Q: The target is a PhzF family phenazine biosynthesis isomerase from Rhizobium radiobacter: MHFAGCGQPAGTRTRKHLRATIGLGHSDILSEPPPRPADTGAAHLMVRVRHAAKVDAARPDAGKLLAVLKKTAAEGCYIYAFDADAPSTAYARFFNPTVGLWEDSSTGTAAGPLAAYLSATGHLANNELAIEQGTKMGRPSILRIRLKPEPELSGTGIVVLRGVIRL

The starting binder is a nanobody, numbered sequentially along its chain: EVQLAESGGGLVEPGGSLRLSCAASGRTDTFDIMGWGRQAPGKQRELVATIGRFHRTYYVDSVKGRFTISRDNAKNTVYLQMNSLKPEDTAVYYCNAIQIDFEGEETDSWGQGTQVTVSS

Structure prediction before any mutation:
């Protein structure tokens, strides 16, 4: 997949509505990098929160989320937090407010553009990102993303590898 | 080469408690996912609990509220505190550890197992 770019950062009013929309408090959503759609064929809104417990605490309202996604031209919402002790490692949840509220346990189409966005904004030191997703759903997955130049065609190529645990 | 060593199994009365431990060796970095499975006689191995690097947990319904999984990332060790044990918890308990590298290689390792027997 190839990084198509980012939309505009969410404005102040949209950020205020985003807190209420996903059921988090004032300090839980971080502004660096700002909430922003990132696109590799489908645009998803990238929302950084303070830590993994806040990812778990997110309780999106489907109608409010749909309104925010329309304003930001995004199809879904990827909520993530970094591991303070392991660089380039994150925990994430994905929401799509289609019929009701859908949560994916593993979202490569969000993980890839997140890595590209983090790299473009100086939040990813080595062009690699590891994401844990789906653990509390009983379907843990690890998404490993590597960014590499593709000078012959499209600039930055994105490789996403996914593992799903089954007993 | 990853090696998993379980300990803490044994014989216990119904309503009792056991604490299982599993130490990983042969690797210096933290596993992505760790967990416990169990296999009762004549049955397939089933998931019991999983825990990710971020200490997020999942439990099968039959043990939820009675079992607590935890891990020490620095020691690559996973624990299972089992309270309010029932005869249907009798099984061989297996430690599990999962790592996926950037070459797409999944290391899905299982220990040798430790017997848990709940009997009056």
């Amino acid at each position: 997949m190839h990084f198509a770019g980012c939309g505009q950062p969410a404005g102040t009013r949209t950020r205020k509505h985003l807190r209420a929309t996903i059921g988090l408090g004032h300090s839980d959503i971080l502004s660096e990098p700002p909430p922003r759609p990132a696109d590799t064929g489908a645009a998803h809104l990238m929302v950084r929160v303070r830590h993994a417990a806040k990812v778990d605490a997110a309780r999106p309202d489907a109608g409010k989320l749909l309104a925010v996604l329309k304003k930001t031209a995004a199809e879904g919402c990827y909520i993530y937090a970094f591991d303070a002790d392991a660089p380039s490692t994150a925990y994430a949840r994905f929401f799509n407010p289609t019929v009701g509220l859908w949560e994916d346990s593993s979202t490569g189409t969000a993980a890839g553009p997140l890595a590209a966005y983090l790299s473009a904004t100086g939040h990813l030191a080595n062009n690699e990102l590891a994401i844990e997703q789906g653990t509390k759903m009983g379907r843990p997955s690890i998404l490993r993303i590597r960014l590499k130049p593709e000078p012959e065609l499209s600039g930055t190529g994105i490789v996403v590898l996914r593992g799903v645990i089954r007993l | 080469e990853v090696q998993l060593a379980e300990s803490g199994g044994g014989l216990v009365e119904p309503g009792g408690s056991l604490r299982l431990s599993c130490a990983a060796s042969g690797r210096t970095d933290t596993f992505d996912i760790m967990g416990w499975g169990r296999q009762a006689p004549g049955k397939q191995r089933e998931l019991v609990a999983t825990i990710g690097r971020f200490h997020r947990t999942y439990y099968v319904d039959s043990v939820k509220g009675r079992f607590t999984i935890s891990r020490d990332n620095a020691k690559n060790t996973v624990y299972l505190q089992m309270n309010s044990l029932k005869p249907e918890d009798t099984a061989v308990y297996y430690c599990n550890a999962i790592q996926i590298d950037f070459e797409g290689e999944e290391t899905d390792s299982w220990g040798q197992g430790t017997q848990v027997t709940v009997s009056s």

Where do they meet?

A: The binder's CDR1 lies against target Ile142 and Arg144, CDR2 covers the area around target Tyr91, Glu132 and Met137, and CDR3 runs along the target strand carrying Arg144 and Arg146. All structures here are computed, and so is every verdict on binding; nothing is measured.

Q: The starting binder is the initial parent sequence. What happens on changing phenylalanine 54 to valine and glutamate 103 to glutamine?

A: Binder Phe54 rests against target Ala52, Asp83, Thr89, Ala90, Tyr91 and Glu132, while Glu103 grazes target Arg146 and Leu161. Predicted affinity falls sharply, and no reliable pose emerges. Valine may be too small to replace the ring, though the two changes cannot be separated.

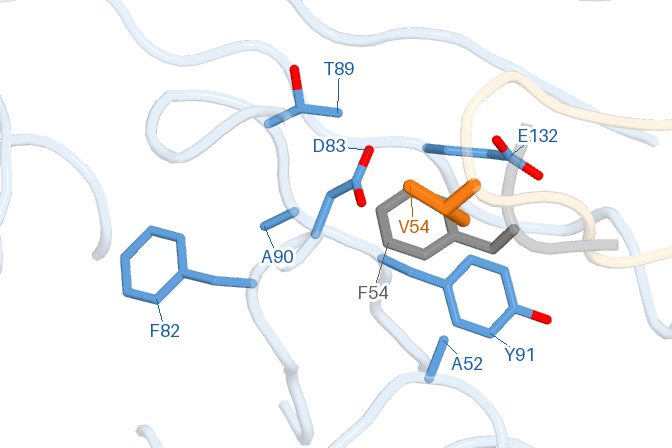
Phenylalanine 54 to valine near target Ala52, Thr89 and Tyr91, with the old side chain gray, the new one orange and target residues blue. Dashes in these pictures mark polar contacts in a single prediction; the discussion ignores those that don't recur across predictions.

Q: What about phenylalanine 54 to tyrosine, with tyrosine 58 to leucine?

A: Phe54 occupies that same patch, and binder Tyr58 lies against target Met137 and Gly138. This variant badly underperforms in silico and has no dependable placement. The added hydroxyl may not fit, or leucine may cover the methionine less well than a ring does.

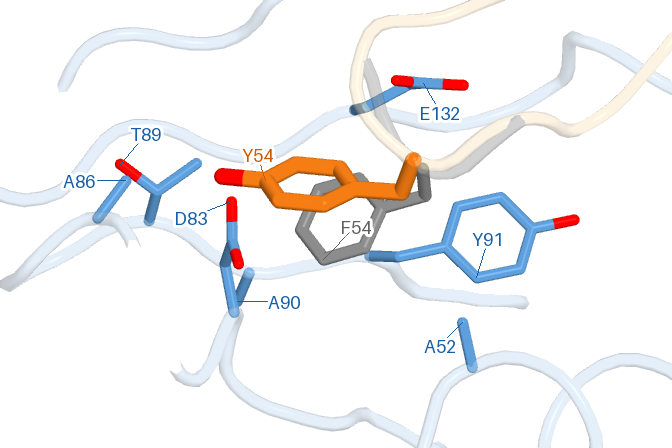
Phenylalanine 54 to tyrosine, laid onto the parent pose beside target Asp83, Thr89 and Tyr91.

Q: And glycine 52 to arginine, with tyrosine 58 to asparagine?

A: Binder Gly52 brushes target Glu132 and Thr135, and Tyr58 covers target Met137 and Gly138. The modelled interface deteriorates severely, leaving the pose uncertain. There may be no room for arginine, and small, polar asparagine is probably a poor partner for methionine.

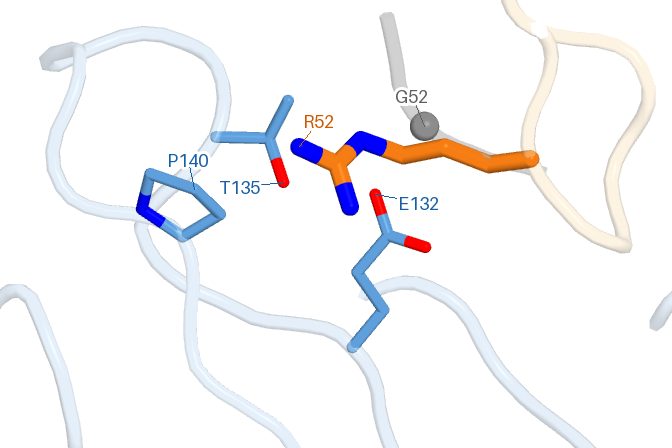
Glycine 52 to arginine near target Glu132, Thr135 and Pro140.

Q: How about arginine 53 to tyrosine and phenylalanine 102 to tyrosine?

A: Binder Arg53 makes a backbone hydrogen bond with target Glu132 and sits near the like charge of target Arg144. Binder Phe102 contacts target Glu128, Arg144 and Arg146, with a backbone bond to the last. Predicted affinity rises, and this becomes the parent sequence.

Tyr53 keeps the backbone bond, lies against target Asp83 and Thr89, and hydrogen bonds to that aspartate. Tyr102 adds contact with target Ile145, and binder Glu103 gains a salt bridge to target Arg146. Relief of charge repulsion may help, but neither change is tested alone.

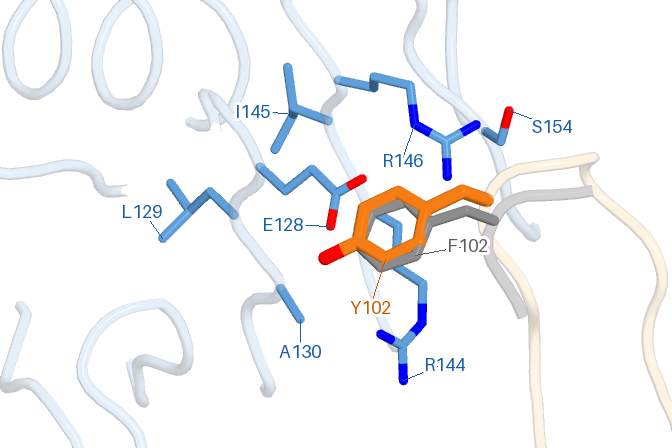
Phenylalanine 102 to tyrosine beside target Glu128, Arg144, Ile145 and Arg146.

Q: What follows from aspartate 32 to isoleucine and tyrosine 53 to leucine?

A: Binder Asp32 touches target Ile142 and forms a salt bridge with target Arg144; Tyr53 engages target Asp83, Thr89 and Glu132. There is a large fall in predicted affinity. The binder shifts, Ile32 makes little contact, Leu53 keeps only the backbone bond, and the salt bridges to both target arginines disappear. Losing that charge pairing is a plausible cause.

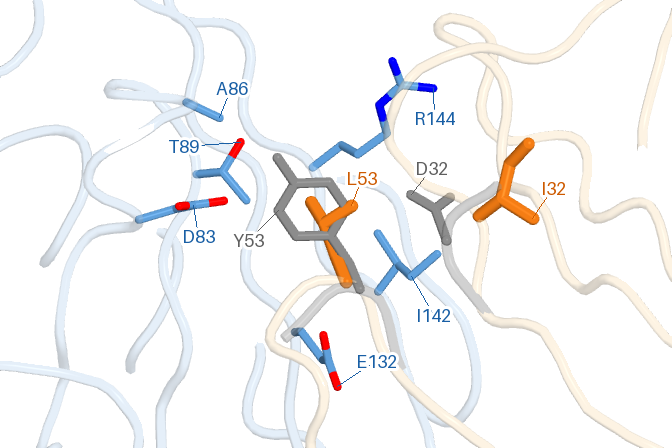
Tyrosine 53 to leucine and aspartate 32 to isoleucine near target Asp83, Ile142 and Arg144.

Q: And glycine 52 to proline, with tyrosine 58 to arginine?

A: Gly52 lightly touches target Glu132 and Thr135, while Tyr58 rests on target Met137 and Gly138. The variant falls far short of the parent sequence in silico, with no trustworthy pose. Proline could distort CDR2, and losing the aromatic ring may again matter.

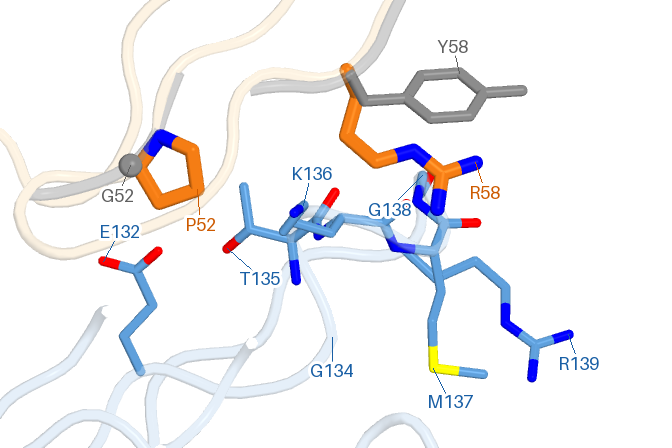
Tyrosine 58 to arginine and glycine 52 to proline, laid onto the parent pose near target Thr135, Met137 and Gly138.

Q: What about tyrosine 53 to serine and glycine 104 to tyrosine?

A: Tyr53 contacts target Asp83, Thr89 and Glu132; binder Gly104 has no lasting partner. Predicted affinity drops steeply. With no reliable pose, contacts cannot explain why, although CDR3 may need glycine's flexibility.

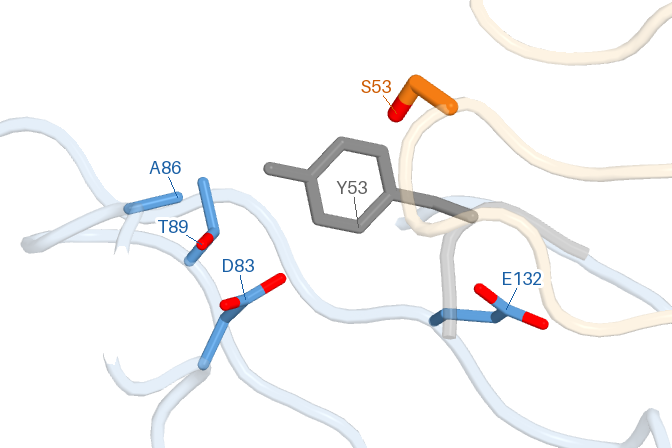
Tyrosine 53 to serine near target Asp83, Thr89 and Glu132.

Q: How do isoleucine 33 to valine and glutamate 103 to tyrosine fare?

A: Binder Ile33 sits against target Pro140 and Ile142, and Glu103 pairs with target Arg146. The modelled interface deteriorates greatly, and the binder finds no convincing position. Valine trims a hydrophobic side chain and tyrosine removes a charge, so either could be responsible.

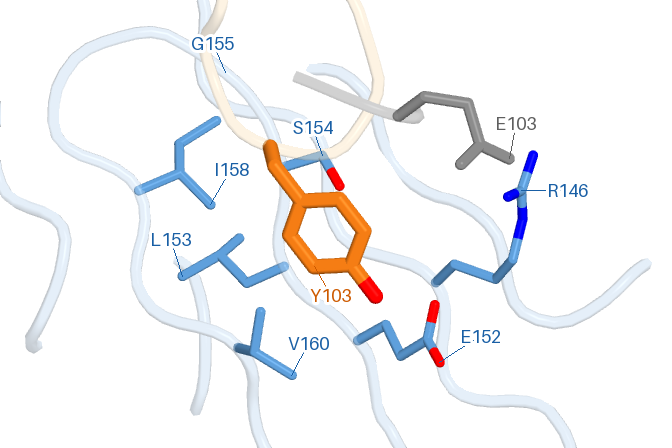
Glutamate 103 to tyrosine, laid onto the parent pose near target Arg146, Glu152 and Ser154.

Q: And isoleucine 51 to leucine, with glutamine 99 to leucine?

A: Binder Ile51 just reaches target Thr135, and Gln99 skims target Arg144. This pair underperforms heavily in silico, without a dependable pose. Such faint contacts do not explain the result; these residues may instead support the loops' shapes.

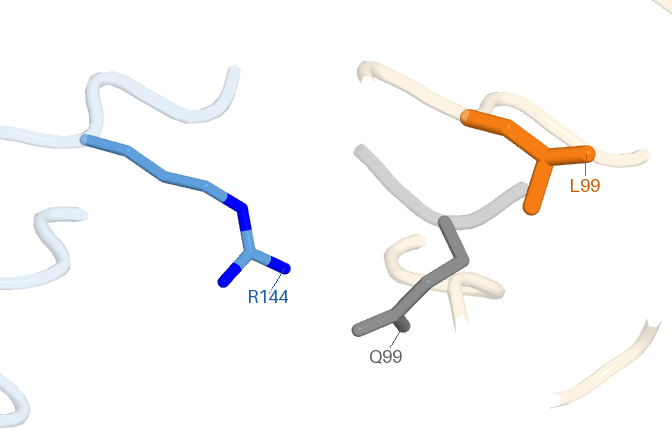
Glutamine 99 to leucine beside target Arg144.

Q: What about tyrosine 53 to isoleucine and tyrosine 102 to phenylalanine?

A: Tyr53 meets target Asp83, Thr89 and Glu132, while Tyr102 covers target Glu128 and Arg144 through Arg146. Predicted affinity is much lower. Ile53 loses target Asp83, Phe102 lies against target Glu128, Leu129 and Arg144, and binder Glu103 loses its salt bridge. The missing polar interactions may outweigh new contacts elsewhere.

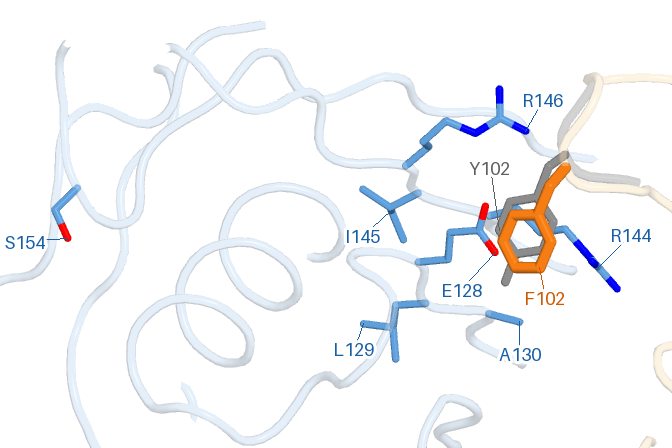
Tyrosine 102 to phenylalanine near target Glu128, Leu129, Arg144 and Arg146.

Q: Suppose tyrosine 53 to isoleucine comes with arginine 56 to threonine?

A: Tyr53 has those same partners. Binder Arg56 forms a salt bridge with target Asp56 and lies along target Ala52, Tyr91, Thr135 and Lys136. The modelled interface deteriorates sharply. In a shifted pose, Ile53 retains only its backbone bond, and Thr56 hydrogen bonds to target Asp56 and Tyr91. Those bonds may not replace the charge pair, though Ile53 could also contribute.

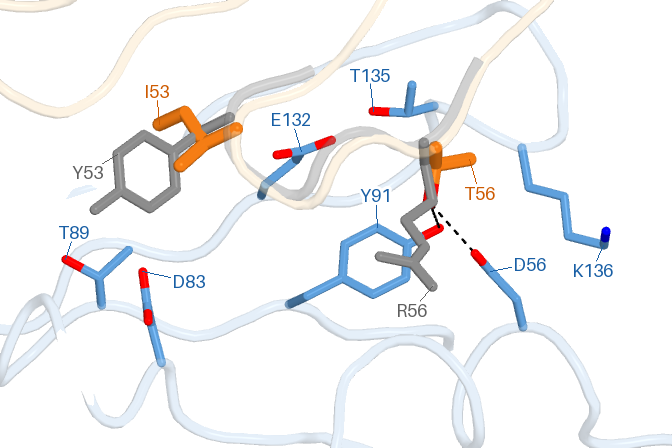
Arginine 56 to threonine and tyrosine 53 to isoleucine near target Asp56, Asp83 and Tyr91.

Q: And tyrosine 53 to alanine, with isoleucine 98 to glutamine?

A: Tyr53 touches target Asp83, Thr89 and Glu132, whereas binder Ile98 has no persistent contact in this parent sequence. The variant outperforms it in silico, and both changes carry forward.

Gln98 lies against target Ile165 and hydrogen bonds to its backbone, while binder Ala53 keeps the backbone bond to target Glu132. Binder Asp29 takes over from Asp32 in pairing with target Arg144, and binder Phe31 gains target Thr89 and Ala130. Glutamine may add an anchor while alanine makes room for Phe31. The bond to target Asp83 appears dispensable, so its loss alone is unlikely to explain the earlier results.

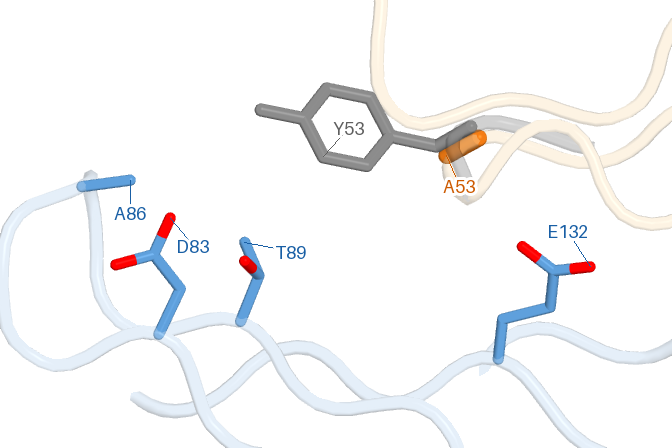
Tyrosine 53 to alanine near target Asp83, Thr89 and Glu132.

Q: What comes of arginine 56 to serine and tyrosine 102 to phenylalanine?

A: Arg56 now touches target Ala52, Ala53 and Tyr91 and pairs with target Asp56, close to the positive target Lys136. Tyr102 rests on target Glu128 and Arg146. Predicted affinity falls. Ser56 hydrogen bonds to target Asp56 and Tyr91, and Phe102 broadens its contacts, but the binder shifts. Its Phe31 loses a backbone bond to target Arg144, and its Ile33 and Leu47 leave target Ile165 and Leu167, respectively. Arginine may help hold the overall orientation.

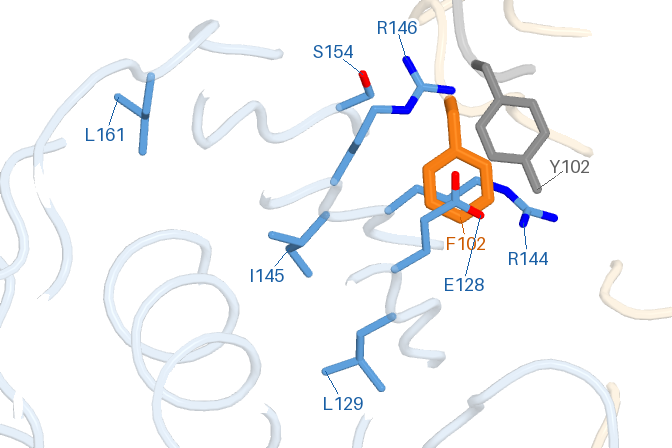
Tyrosine 102 to phenylalanine beside target Glu128, Arg144, Ile145 and Arg146.

Q: And arginine 56 to serine with glycine 104 to glutamine?

A: Arg56 has its salt bridge to target Asp56, and Gly104 now grazes target Leu161. This variant underperforms by a wide margin in silico. Ser56 bonds as before, the pose moves with the same losses elsewhere, and Gln104 finds no steady partner. The larger drop may reflect a cost of replacing glycine, though these two variants also differ at position 102.

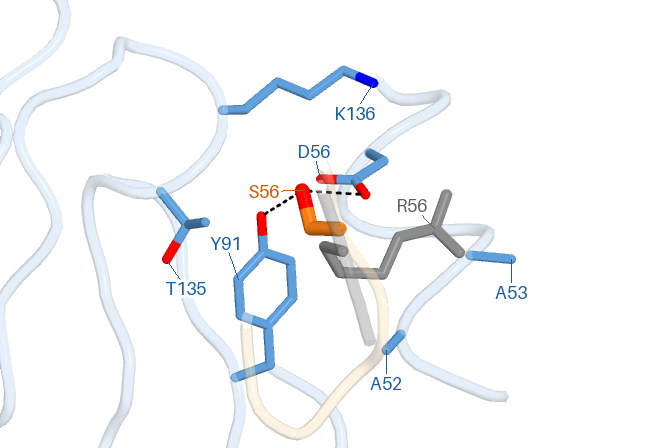
Arginine 56 to serine near target Asp56, Tyr91 and Thr135.

Q: What about phenylalanine 31 to tyrosine and aspartate 32 to alanine?

A: Phe31 nestles among target Thr89, Ala130, Ile131, Glu132 and Ile142, with a backbone bond to target Arg144. Asp32 now only brushes target Ile142. The modelled interface deteriorates severely. The binder moves, and Tyr31 loses that bond along with target Ile131 and Glu132. The hydroxyl may fit poorly, although Asp32 could matter indirectly.

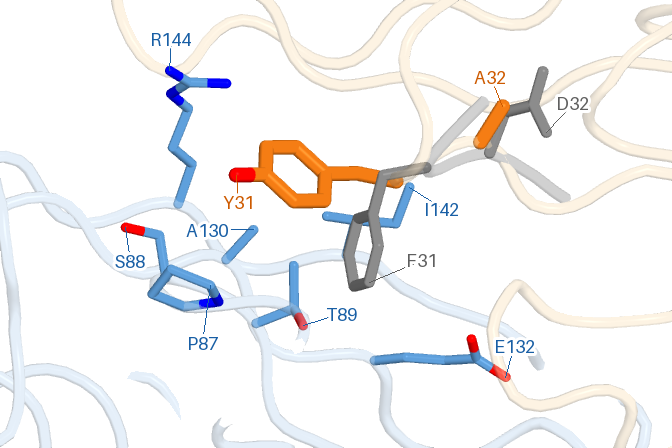
Phenylalanine 31 to tyrosine and aspartate 32 to alanine near target Thr89, Ala130 and Ile142.

Q: How about arginine 56 to leucine and tyrosine 102 to lysine?

A: Arg56 pairs with target Asp56, and Tyr102 lies on target Glu128 and Arg146. Predicted affinity falls a long way. Leu56 still touches target Ala52 and Tyr91 but cannot form a salt bridge, and Lys102 makes only a backbone bond to target Arg146. Both the lost charge pair and a new positive charge near the target's arginines could contribute.

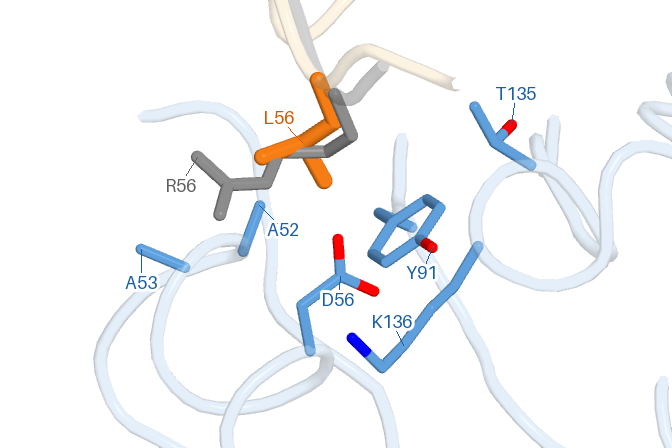
Arginine 56 to leucine near target Ala52, Asp56 and Tyr91.

Q: Which design comes out best overall?

A: It carries arginine 53 to alanine, isoleucine 98 to glutamine and phenylalanine 102 to tyrosine. It far outperforms the start in silico, and its interface is confidently predicted. Its sequence is: EVQLAESGGGLVEPGGSLRLSCAASGRTDTFDIMGWGRQAPGKQRELVATIGAFHRTYYVDSVKGRFTISRDNAKNTVYLQMNSLKPEDTAVYYCNAQQIDYEGEETDSWGQGTQVTVSS

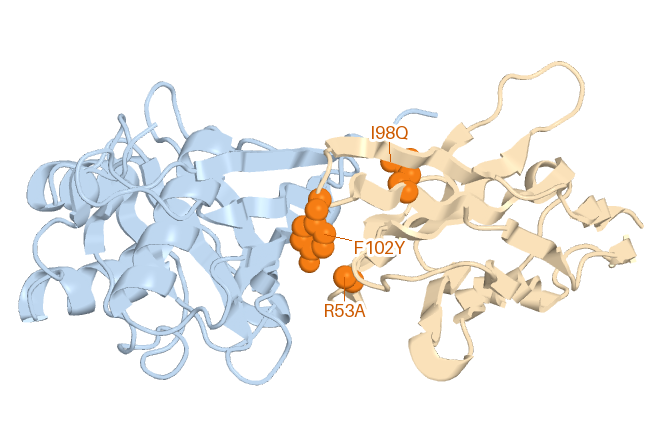
The whole final complex, with the target pale blue, the binder pale orange and side chains that differ from the start as orange spheres.

Q: What does this target want from a binder?

A: Because changes come in pairs, preferences at single positions are inferences. The predictions favor aromatic rings across the interface: binder Phe31 near target Ala130, Phe54 against target Tyr91, Tyr58 over target Met137, and Tyr102 beside target Arg146. They favor complementary charges, with binder Arg56 facing target Asp56 and a CDR1 aspartate facing target Arg144. Alanine suffices at binder position 53 when paired with Gln98, which reaches the backbone of target Ile165. Binder Ile33 and Ile100 supply hydrophobic contact with target Ile142, as framework Leu47 and Trp110 do with target Leu167.

The predictions disfavor variants that replace binder Gly52 or Gly104, add hydroxyls to Phe31 or Phe54, remove the ring at 58 or neutralize Arg56. Positive charge near the target's arginines also looks best avoided.